# Fitting an antibody to an acidic loop

How do you grip a protein surface where acidic side chains sit right beside greasy ones? Carboxylates are costly to pull out of water without a polar partner, while hydrocarbons favour close, dry packing. Our target, a DUF4397 domain-containing protein from Eubacteriales, presents both at one site, and our binder is an antibody Fv.

Target sequence: MANYSTVYGIVGSVTPFYTTVSDHSCSLLISVNTQTMGQINFVVSPQTFVLEQHTFGQGEPIIGIYDTSVPVPLIYPPQYQAVVLAQNTFGYRAALNYFDEDLLSVDQTMKLNIPSDGSTQVLLVNGQNFAYNPGDHYLFILYMSDSMNPSTEVTPQKIIVFCNSDE

Starting binder: VH: EVQLQQSGAELVKPGASVKLSCTASGFTFTRTYMHWVKQRPEQGLEWIGRIQPGAGETKYDPKFQGKATITADTSSNAAYLQLSSLTSEDTAVYFCARGSRLDDYWGQGTLVTVSS VL: DIVLTQSPASLAVSLGQRATISCRASESLVKEEITKLHWYQQKPGQPPKLLIYRGSILASGIPTRFSGSGSRTDFTLTINPVEADDVATYYCQQNFNQTSAFGGGTKLEIK

H: and L: mark the binder's heavy and light chains, and unprefixed residues belong to the target. Numbering is sequential along each chain. Each variant is compared with the baseline, the best design so far. The structures and binding effects, however plausible, are computed rather than measured.

## 1. H:R31Y

Q: Evaluate H:R31Y: is it predicted to bind better, worse or equivalently?

A: Equivalently, so the baseline stays. In CDR-H1, H:Arg31 lies against Ile114 and Val122 and hydrogen-bonds to the backbone of Phe130 and Tyr132. Tyrosine gives up those bonds and rests against Ile114, Tyr132 and Pro134, keeping the main-chain bond to Asn133. Ring packing seems to repay the lost polar contacts.

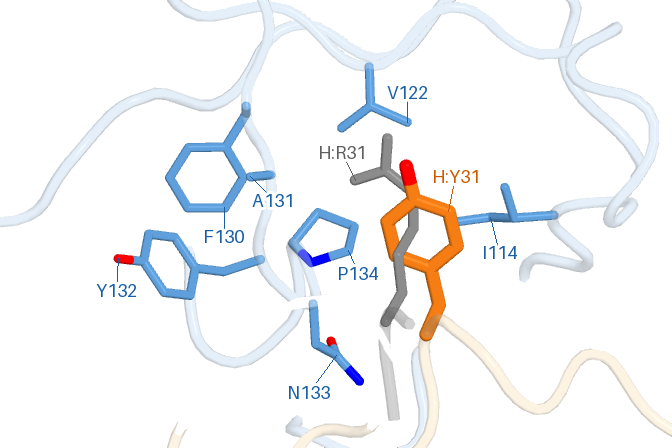
H:R31Y near Ile114, Tyr132 and Pro134, with the old side chain gray, the new one orange and the target's residues blue. These views use one predicted model apiece and draw its polar contacts as dashes; the text goes by what most predictions agree on, which may be fewer bonds.

## 2. H:T30I and L:E32D

Q: Would you expect H:T30I with L:E32D to destabilise the complex?

A: Yes, severe destabilisation is predicted, with no reliable binding pose. H:Thr30 only grazes Ala131, while L:Glu32 in CDR-L1 leans on Tyr98 and hydrogen-bonds to Tyr138. The shorter aspartate may not reach, but either mutation could be responsible.

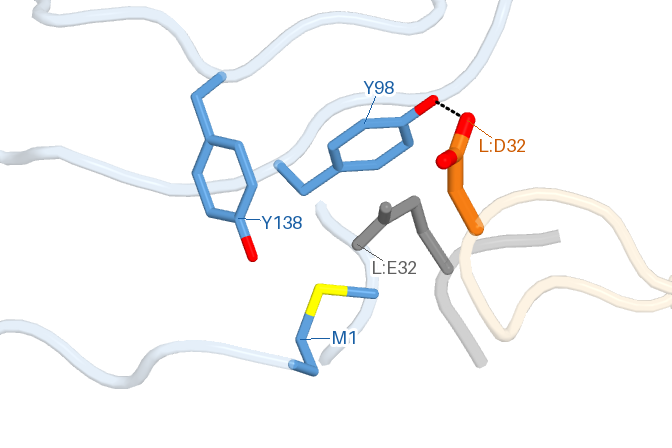
L:E32D beside Met1, Tyr98 and Tyr138.

## 3. H:R31Y and H:S100E

Q: Should I expect H:R31Y with H:S100E to boost binding?

A: No, expect a steep decline, with the pose left uncertain. Since H:R31Y is neutral alone, suspicion falls on H:S100E. H:Ser100 in CDR-H3 sits against Glu101, where another carboxylate would probably be repelled.

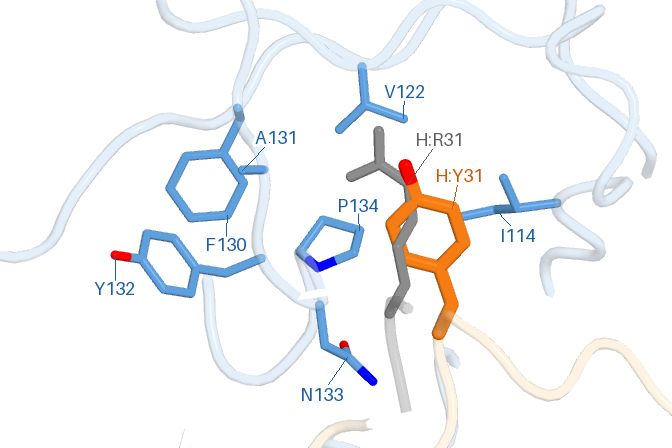
H:R31Y among Ile114, Val122, Tyr132 and Pro134.

## 4. H:T28S, H:R31Y, L:K36R and L:I57T

Q: How would you tag H:T28S, H:R31Y, L:K36R and L:I57T together: better, worse or tie?

A: Better, by prediction, and all four enter the baseline. L:Thr57 in CDR-L2 turns a nonpolar contact with Gln108 into a hydrogen bond, which suits an amide. H:Tyr31 nestles among Ile114, Val122, Tyr132 and Pro134, and H:Tyr33 now reaches Glu101.

There are costs too. H:Ser28 touches Ile114 but drops threonine's bonds to the Ile114 and Ser116 backbone. L:Arg36 keeps lysine's salt bridge to Asp136 but not to Glu101, and L:Glu32 loses its bond to Tyr138. No single mutation can claim the gain.

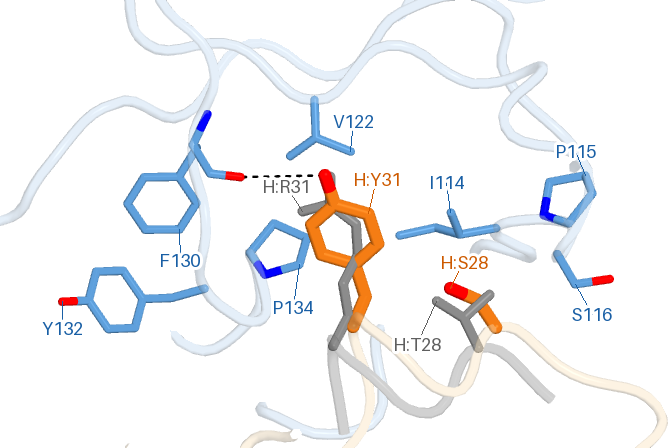
H:R31Y and H:T28S near Ile114, Ser116, Val122 and Pro134.

## 5. H:S28T, H:Y33L, H:G54K and L:E32L

Q: Evaluate H:S28T, H:Y33L, H:G54K and L:E32L together: what is the prediction?

A: A much worse binder, without a trustworthy pose. H:S28T merely restores the starting residue. The others remove a ring from Glu101 and Asn133, put a long chain where H:Gly54 skims Ala131, and strip the charge from L:Glu32 beside Tyr98. Their effects cannot be separated.

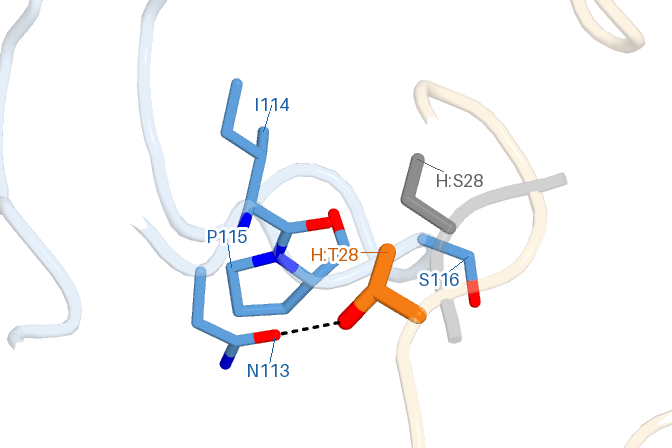
H:S28T beside Ile114, Pro115 and Ser116.

## 6. H:Y31T, H:R101K, L:E32M and L:E33M

Q: Would you expect H:Y31T, H:R101K, L:E32M and L:E33M to destabilise the complex?

A: Yes, it is likely badly destabilised, and no dependable pose emerges. Threonine is probably too small to span the patch H:Tyr31 covers. Lysine keeps the charge with which H:Arg101 pairs with Asp102, though not its geometry, and the methionines replace acids facing Tyr98 and Met1. Any of these could contribute.

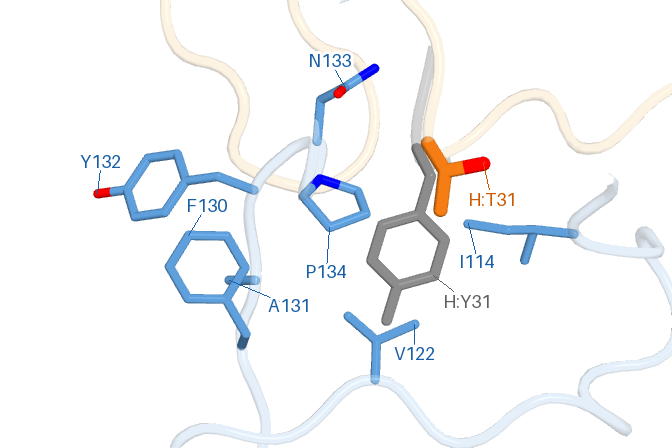
H:Y31T near Ile114, Val122 and Pro134, with the variant laid onto the earlier design's pose.

## 7. L:Q98G

Q: Should I expect L:Q98G to boost binding?

A: No, expect no change, and the baseline stays. L:Gln98 in CDR-L3 only brushes Glu101 and Asp136, and glycine makes no lasting contact. Elsewhere, H:Tyr31 slips off Tyr132. The glutamine appears dispensable.

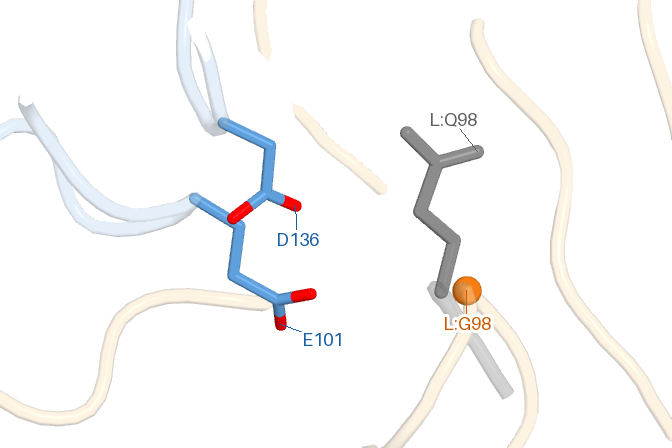
L:Q98G near Glu101 and Asp136.

## 8. H:R101Y, L:Y53F, L:N95R and L:Q98G

Q: Which tag fits H:R101Y, L:Y53F, L:N95R and L:Q98G together: better, worse or tie?

A: Better is the prediction, and all four carry forward. H:Arg101 forms a salt bridge with Asp102 but sits close to the positive Lys111. Tyrosine avoids that repulsion, lies against Asp102 and hydrogen-bonds to Asp100. Meanwhile, L:Arg95 bridges to Glu101 and Asp102, where asparagine made only glancing contact with Glu101.

In the framework, L:Phe53 touches Leu104 more lightly than tyrosine did, and L:Ile34 loses Asp100. Relocating the positive charge may help, but only L:Q98G has been tried alone, and it ties.

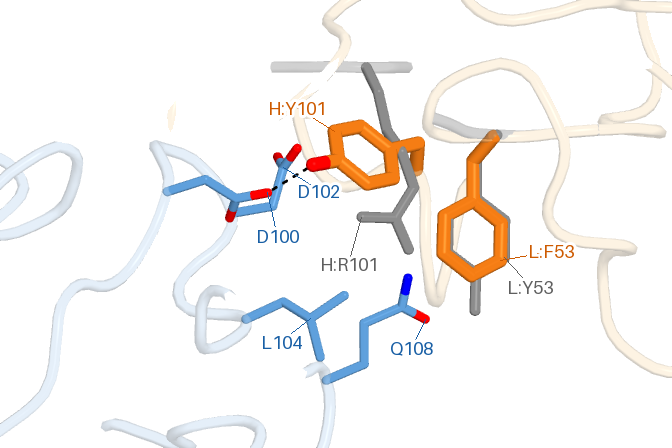
H:R101Y and L:Y53F near Asp100, Asp102, Leu104 and Gln108, with the old binder laid onto the new pose.

## 9. H:G99S

Q: Evaluate H:G99S: is it a better, worse or equivalent binder in the model?

A: Equivalent, and it is not kept. Glycine and serine both just skim Glu101 and Asp102 from CDR-H3. The hydroxyl finds no target partner, and neighbouring H:Ser100 loses its main-chain bond to Asp102 at no apparent cost.

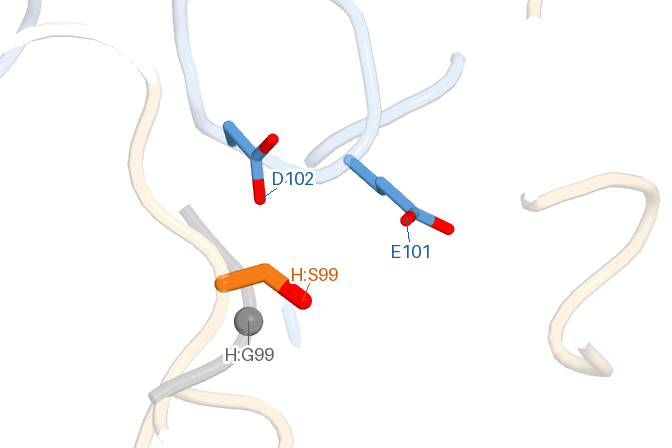
H:G99S beside Glu101 and Asp102.

## 10. H:S28H

Q: Would you expect H:S28H to destabilise the complex?

A: No, stability likely stays the same, as does the baseline. In the current model, H:Ser28 touches Ile114 and Pro115 and bonds to the Ile114 backbone. Histidine loses that bond but extends to Ser116, while H:Tyr31 leaves Tyr132. The trade looks even.

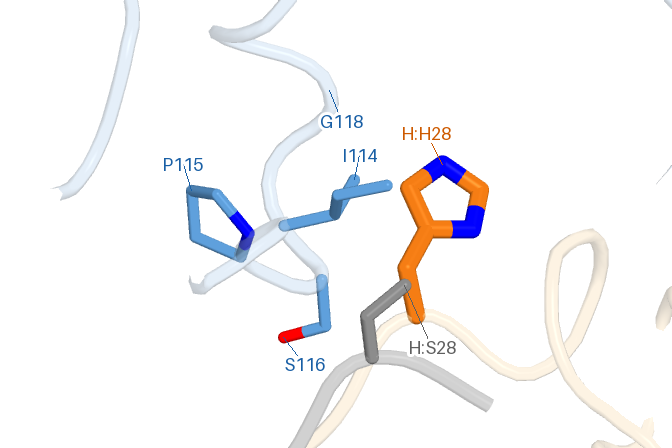
H:S28H alongside Ile114, Pro115 and Ser116.

## 11. H:Y33K

Q: Should I expect H:Y33K to boost binding?

A: Yes, a boost is likely, and lysine joins the baseline. H:Tyr33 in CDR-H1 rests against Glu101 and Asn133 without balancing the acid's charge. Lysine keeps the Asn133 contact and adds a salt bridge to Glu101, the probable source of this single mutation's gain. Elsewhere, H:Arg98 is no longer close to the like-charged Lys111, and H:Tyr31 loses Tyr132.

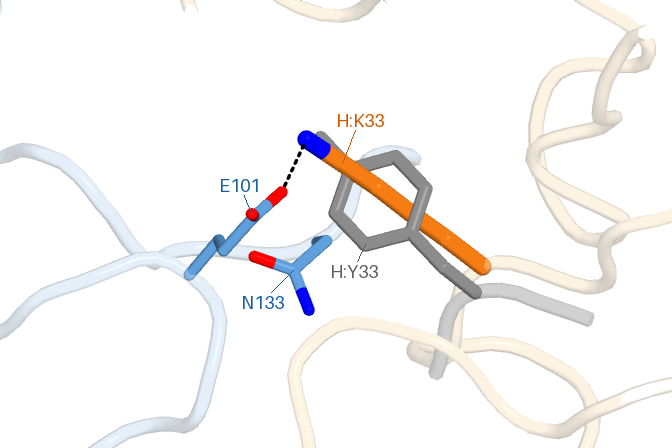
H:Y33K with Glu101 and Asn133.

## 12. L:E33L and L:R95N

Q: How would you tag L:E33L with L:R95N: better, worse or tie?

A: Better, as modelled, and both are kept. L:Leu33 touches Met1 as glutamate did, but is a more natural partner for a greasy side chain. L:Asn95, the starting residue, trades arginine's salt bridges to Glu101 and Asp102 for a hydrogen bond to Glu101.

Meanwhile, H:Leu102 and H:Asp103 gain main-chain bonds to Asp102. Perhaps, with H:Lys33 now pairing with Glu101, the arginine is redundant and its removal lets CDR-H3 close in. Neither mutation is tested alone.

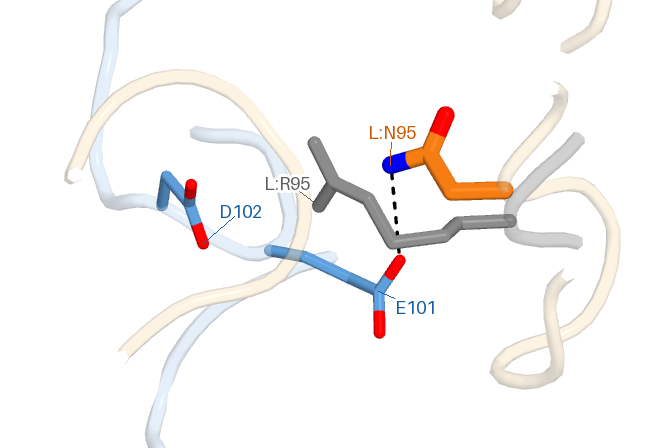
L:R95N near Glu101 and Asp102.

## 13. H:T30I, H:K33R, H:G99R and H:S100F

Q: Evaluate H:T30I, H:K33R, H:G99R and H:S100F together: what is the prediction?

A: A far worse binder, with no credible pose. Phenylalanine removes the H:Ser100 hydrogen bond to Glu101. Arginines replace H:Lys33, which pairs with Glu101, and tiny H:Gly99 near Asp102, while isoleucine lands by Ala131. Crowding may outweigh charge attraction, though no culprit is isolated.

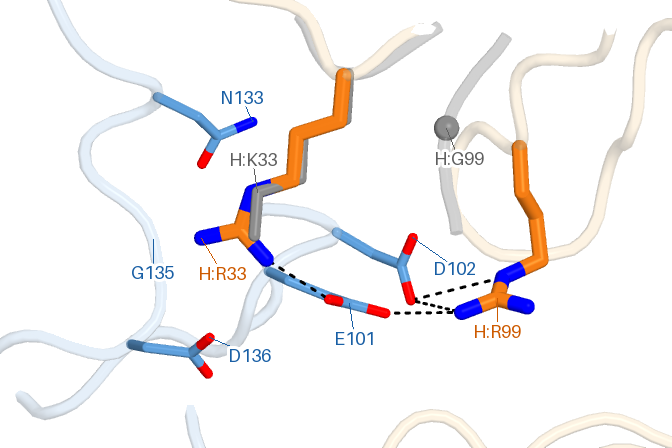
H:K33R and H:G99R near Glu101, Asp102, Asn133 and Asp136.

## 14. H:T32R, H:S100W, H:L102S and L:I34L

Q: Would you expect H:T32R, H:S100W, H:L102S and L:I34L to destabilise the complex?

A: Yes, strong destabilisation is predicted. H:Trp100 loses serine's bonds to Glu101 and Asp102. H:Ser102 bonds to Asp100 but gives up leucine's packing against Asp102 and Lys111. H:Arg32, replacing a threonine that grazed Asn133, reaches Asp102 and Leu103, and L:Leu34 adds Asp100 to its Tyr98 and Val106 contacts.

Elsewhere, the H:Tyr31 bond to Asn133 and the H:Tyr101 bond to Asp100 vanish. The new contacts seem poor compensation for a disrupted network.

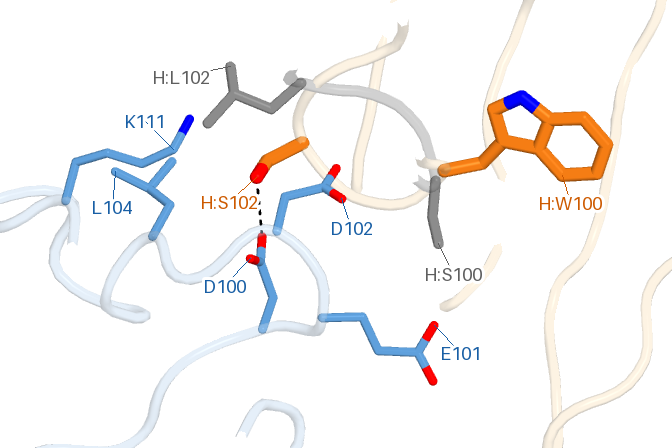
H:L102S and H:S100W around Asp100, Glu101, Asp102 and Lys111.

## 15. H:T30A and H:D103G

Q: Should I expect H:T30A with H:D103G to boost binding?

A: No, expect a decline. Alanine grazes Ala131 just as threonine did. H:Asp103, despite lying near the like-charged Asp102, bonds to it through the main chain and forms a salt bridge with Lys111. Glycine loses both and may loosen CDR-H3, making it the likelier cause. A new H:Tyr31 bond to the Phe130 backbone does not make up the difference.

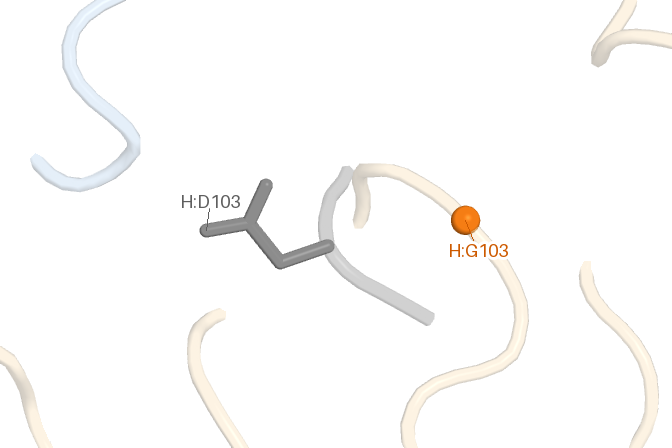
H:D103G with the old binder laid onto the new pose, and no target residue close enough to draw.

## 16. H:Y101E

Q: Which tag fits H:Y101E: better, worse or tie?

A: Worse, by a wide predicted margin. Glutamate loses tyrosine's hydrogen bonds to Asp100 and Asp102 and puts a negative charge beside both. H:Ser100 also loses its packing against Glu101, and H:Asp103 its bond to Asp102. Repulsion probably pushes the loop out of place.

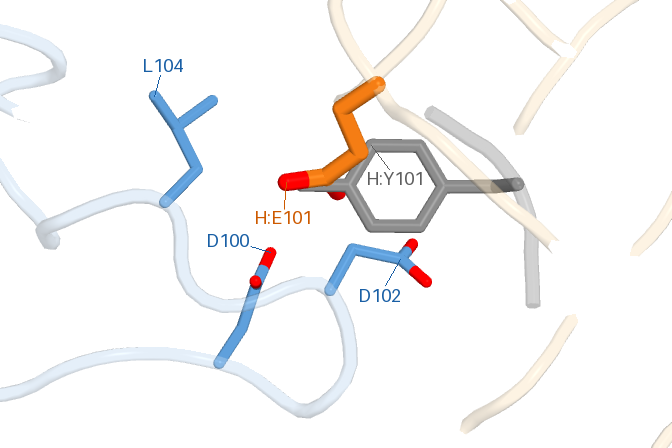
H:Y101E beside Asp100, Asp102 and Leu104.

## 17. L:E32W

Q: Evaluate L:E32W: is it predicted to bind better, worse or equivalently?

A: Far worse. Tryptophan touches Met1 and Tyr98 just as glutamate does, so the local contacts do not explain it. The losses appear in CDR-H3, where H:Tyr101 lets go of Asp100 and H:Leu102 loses its main-chain bond to Asp102. The substitution may shift how the whole Fv sits.

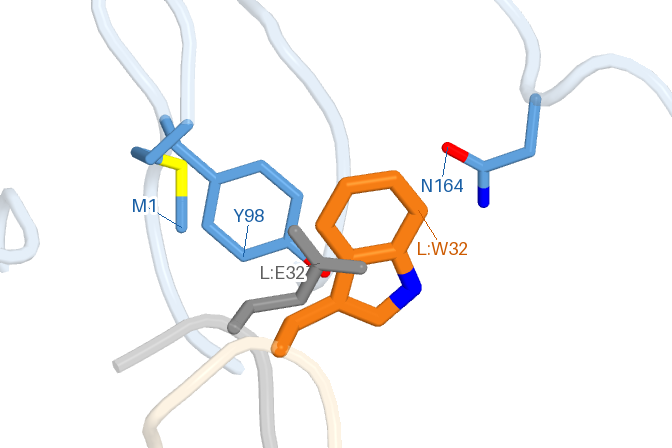
L:E32W near Met1, Tyr98 and Asn164.

## The resulting design

The best design is variant 12, predicted to bind far better than the start, with a confidently modelled interface. It carries H:T28S, H:R31Y, H:Y33K, H:R101Y, L:E33L, L:K36R, L:Y53F, L:I57T and L:Q98G.

Final binder: VH: EVQLQQSGAELVKPGASVKLSCTASGFSFTYTKMHWVKQRPEQGLEWIGRIQPGAGETKYDPKFQGKATITADTSSNAAYLQLSSLTSEDTAVYFCARGSYLDDYWGQGTLVTVSS VL: DIVLTQSPASLAVSLGQRATISCRASESLVKELITRLHWYQQKPGQPPKLLIFRGSTLASGIPTRFSGSGSRTDFTLTINPVEADDVATYYCQQNFNGTSAFGGGTKLEIK

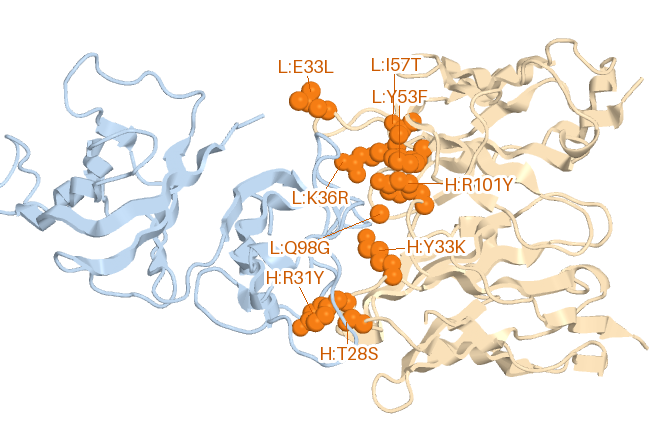
The whole final complex, with the target pale blue, the binder pale orange and side chains that differ from the start as orange spheres.

## What this target wants

The predictions favour well-placed positive charges around the target's acids: H:Lys33 for Glu101, L:Arg54 for Asp100 and L:Arg36 for Asp136. Against the acidic loop itself, they favour neutral hydrogen-bond donors, namely small H:Ser100, aromatic H:Tyr101 and L:Asn95. The CDR-H3 main chain holds Asp102, while H:Asp103 pairs with Lys111.

Around this centre, the favoured designs put H:Tyr31 on Ile114, Val122 and Pro134, although arginine does about as well there in the starting design. Nonpolar H:Leu102, L:Leu33 and L:Ile34 cover Leu104, Met1 and Val106 respectively, and polar L:Thr57 meets Gln108. H:28 and L:98 tolerate some change.

The predictions argue against an acid at H:101 and probably at H:100, where bulky rings also appear only in much poorer variants. They favour keeping L:Glu32, since every variant that replaces it fares far worse, though only tryptophan is tested alone. Extra arginines offer no assured gain: where a charge sits seems to matter more than how many there are.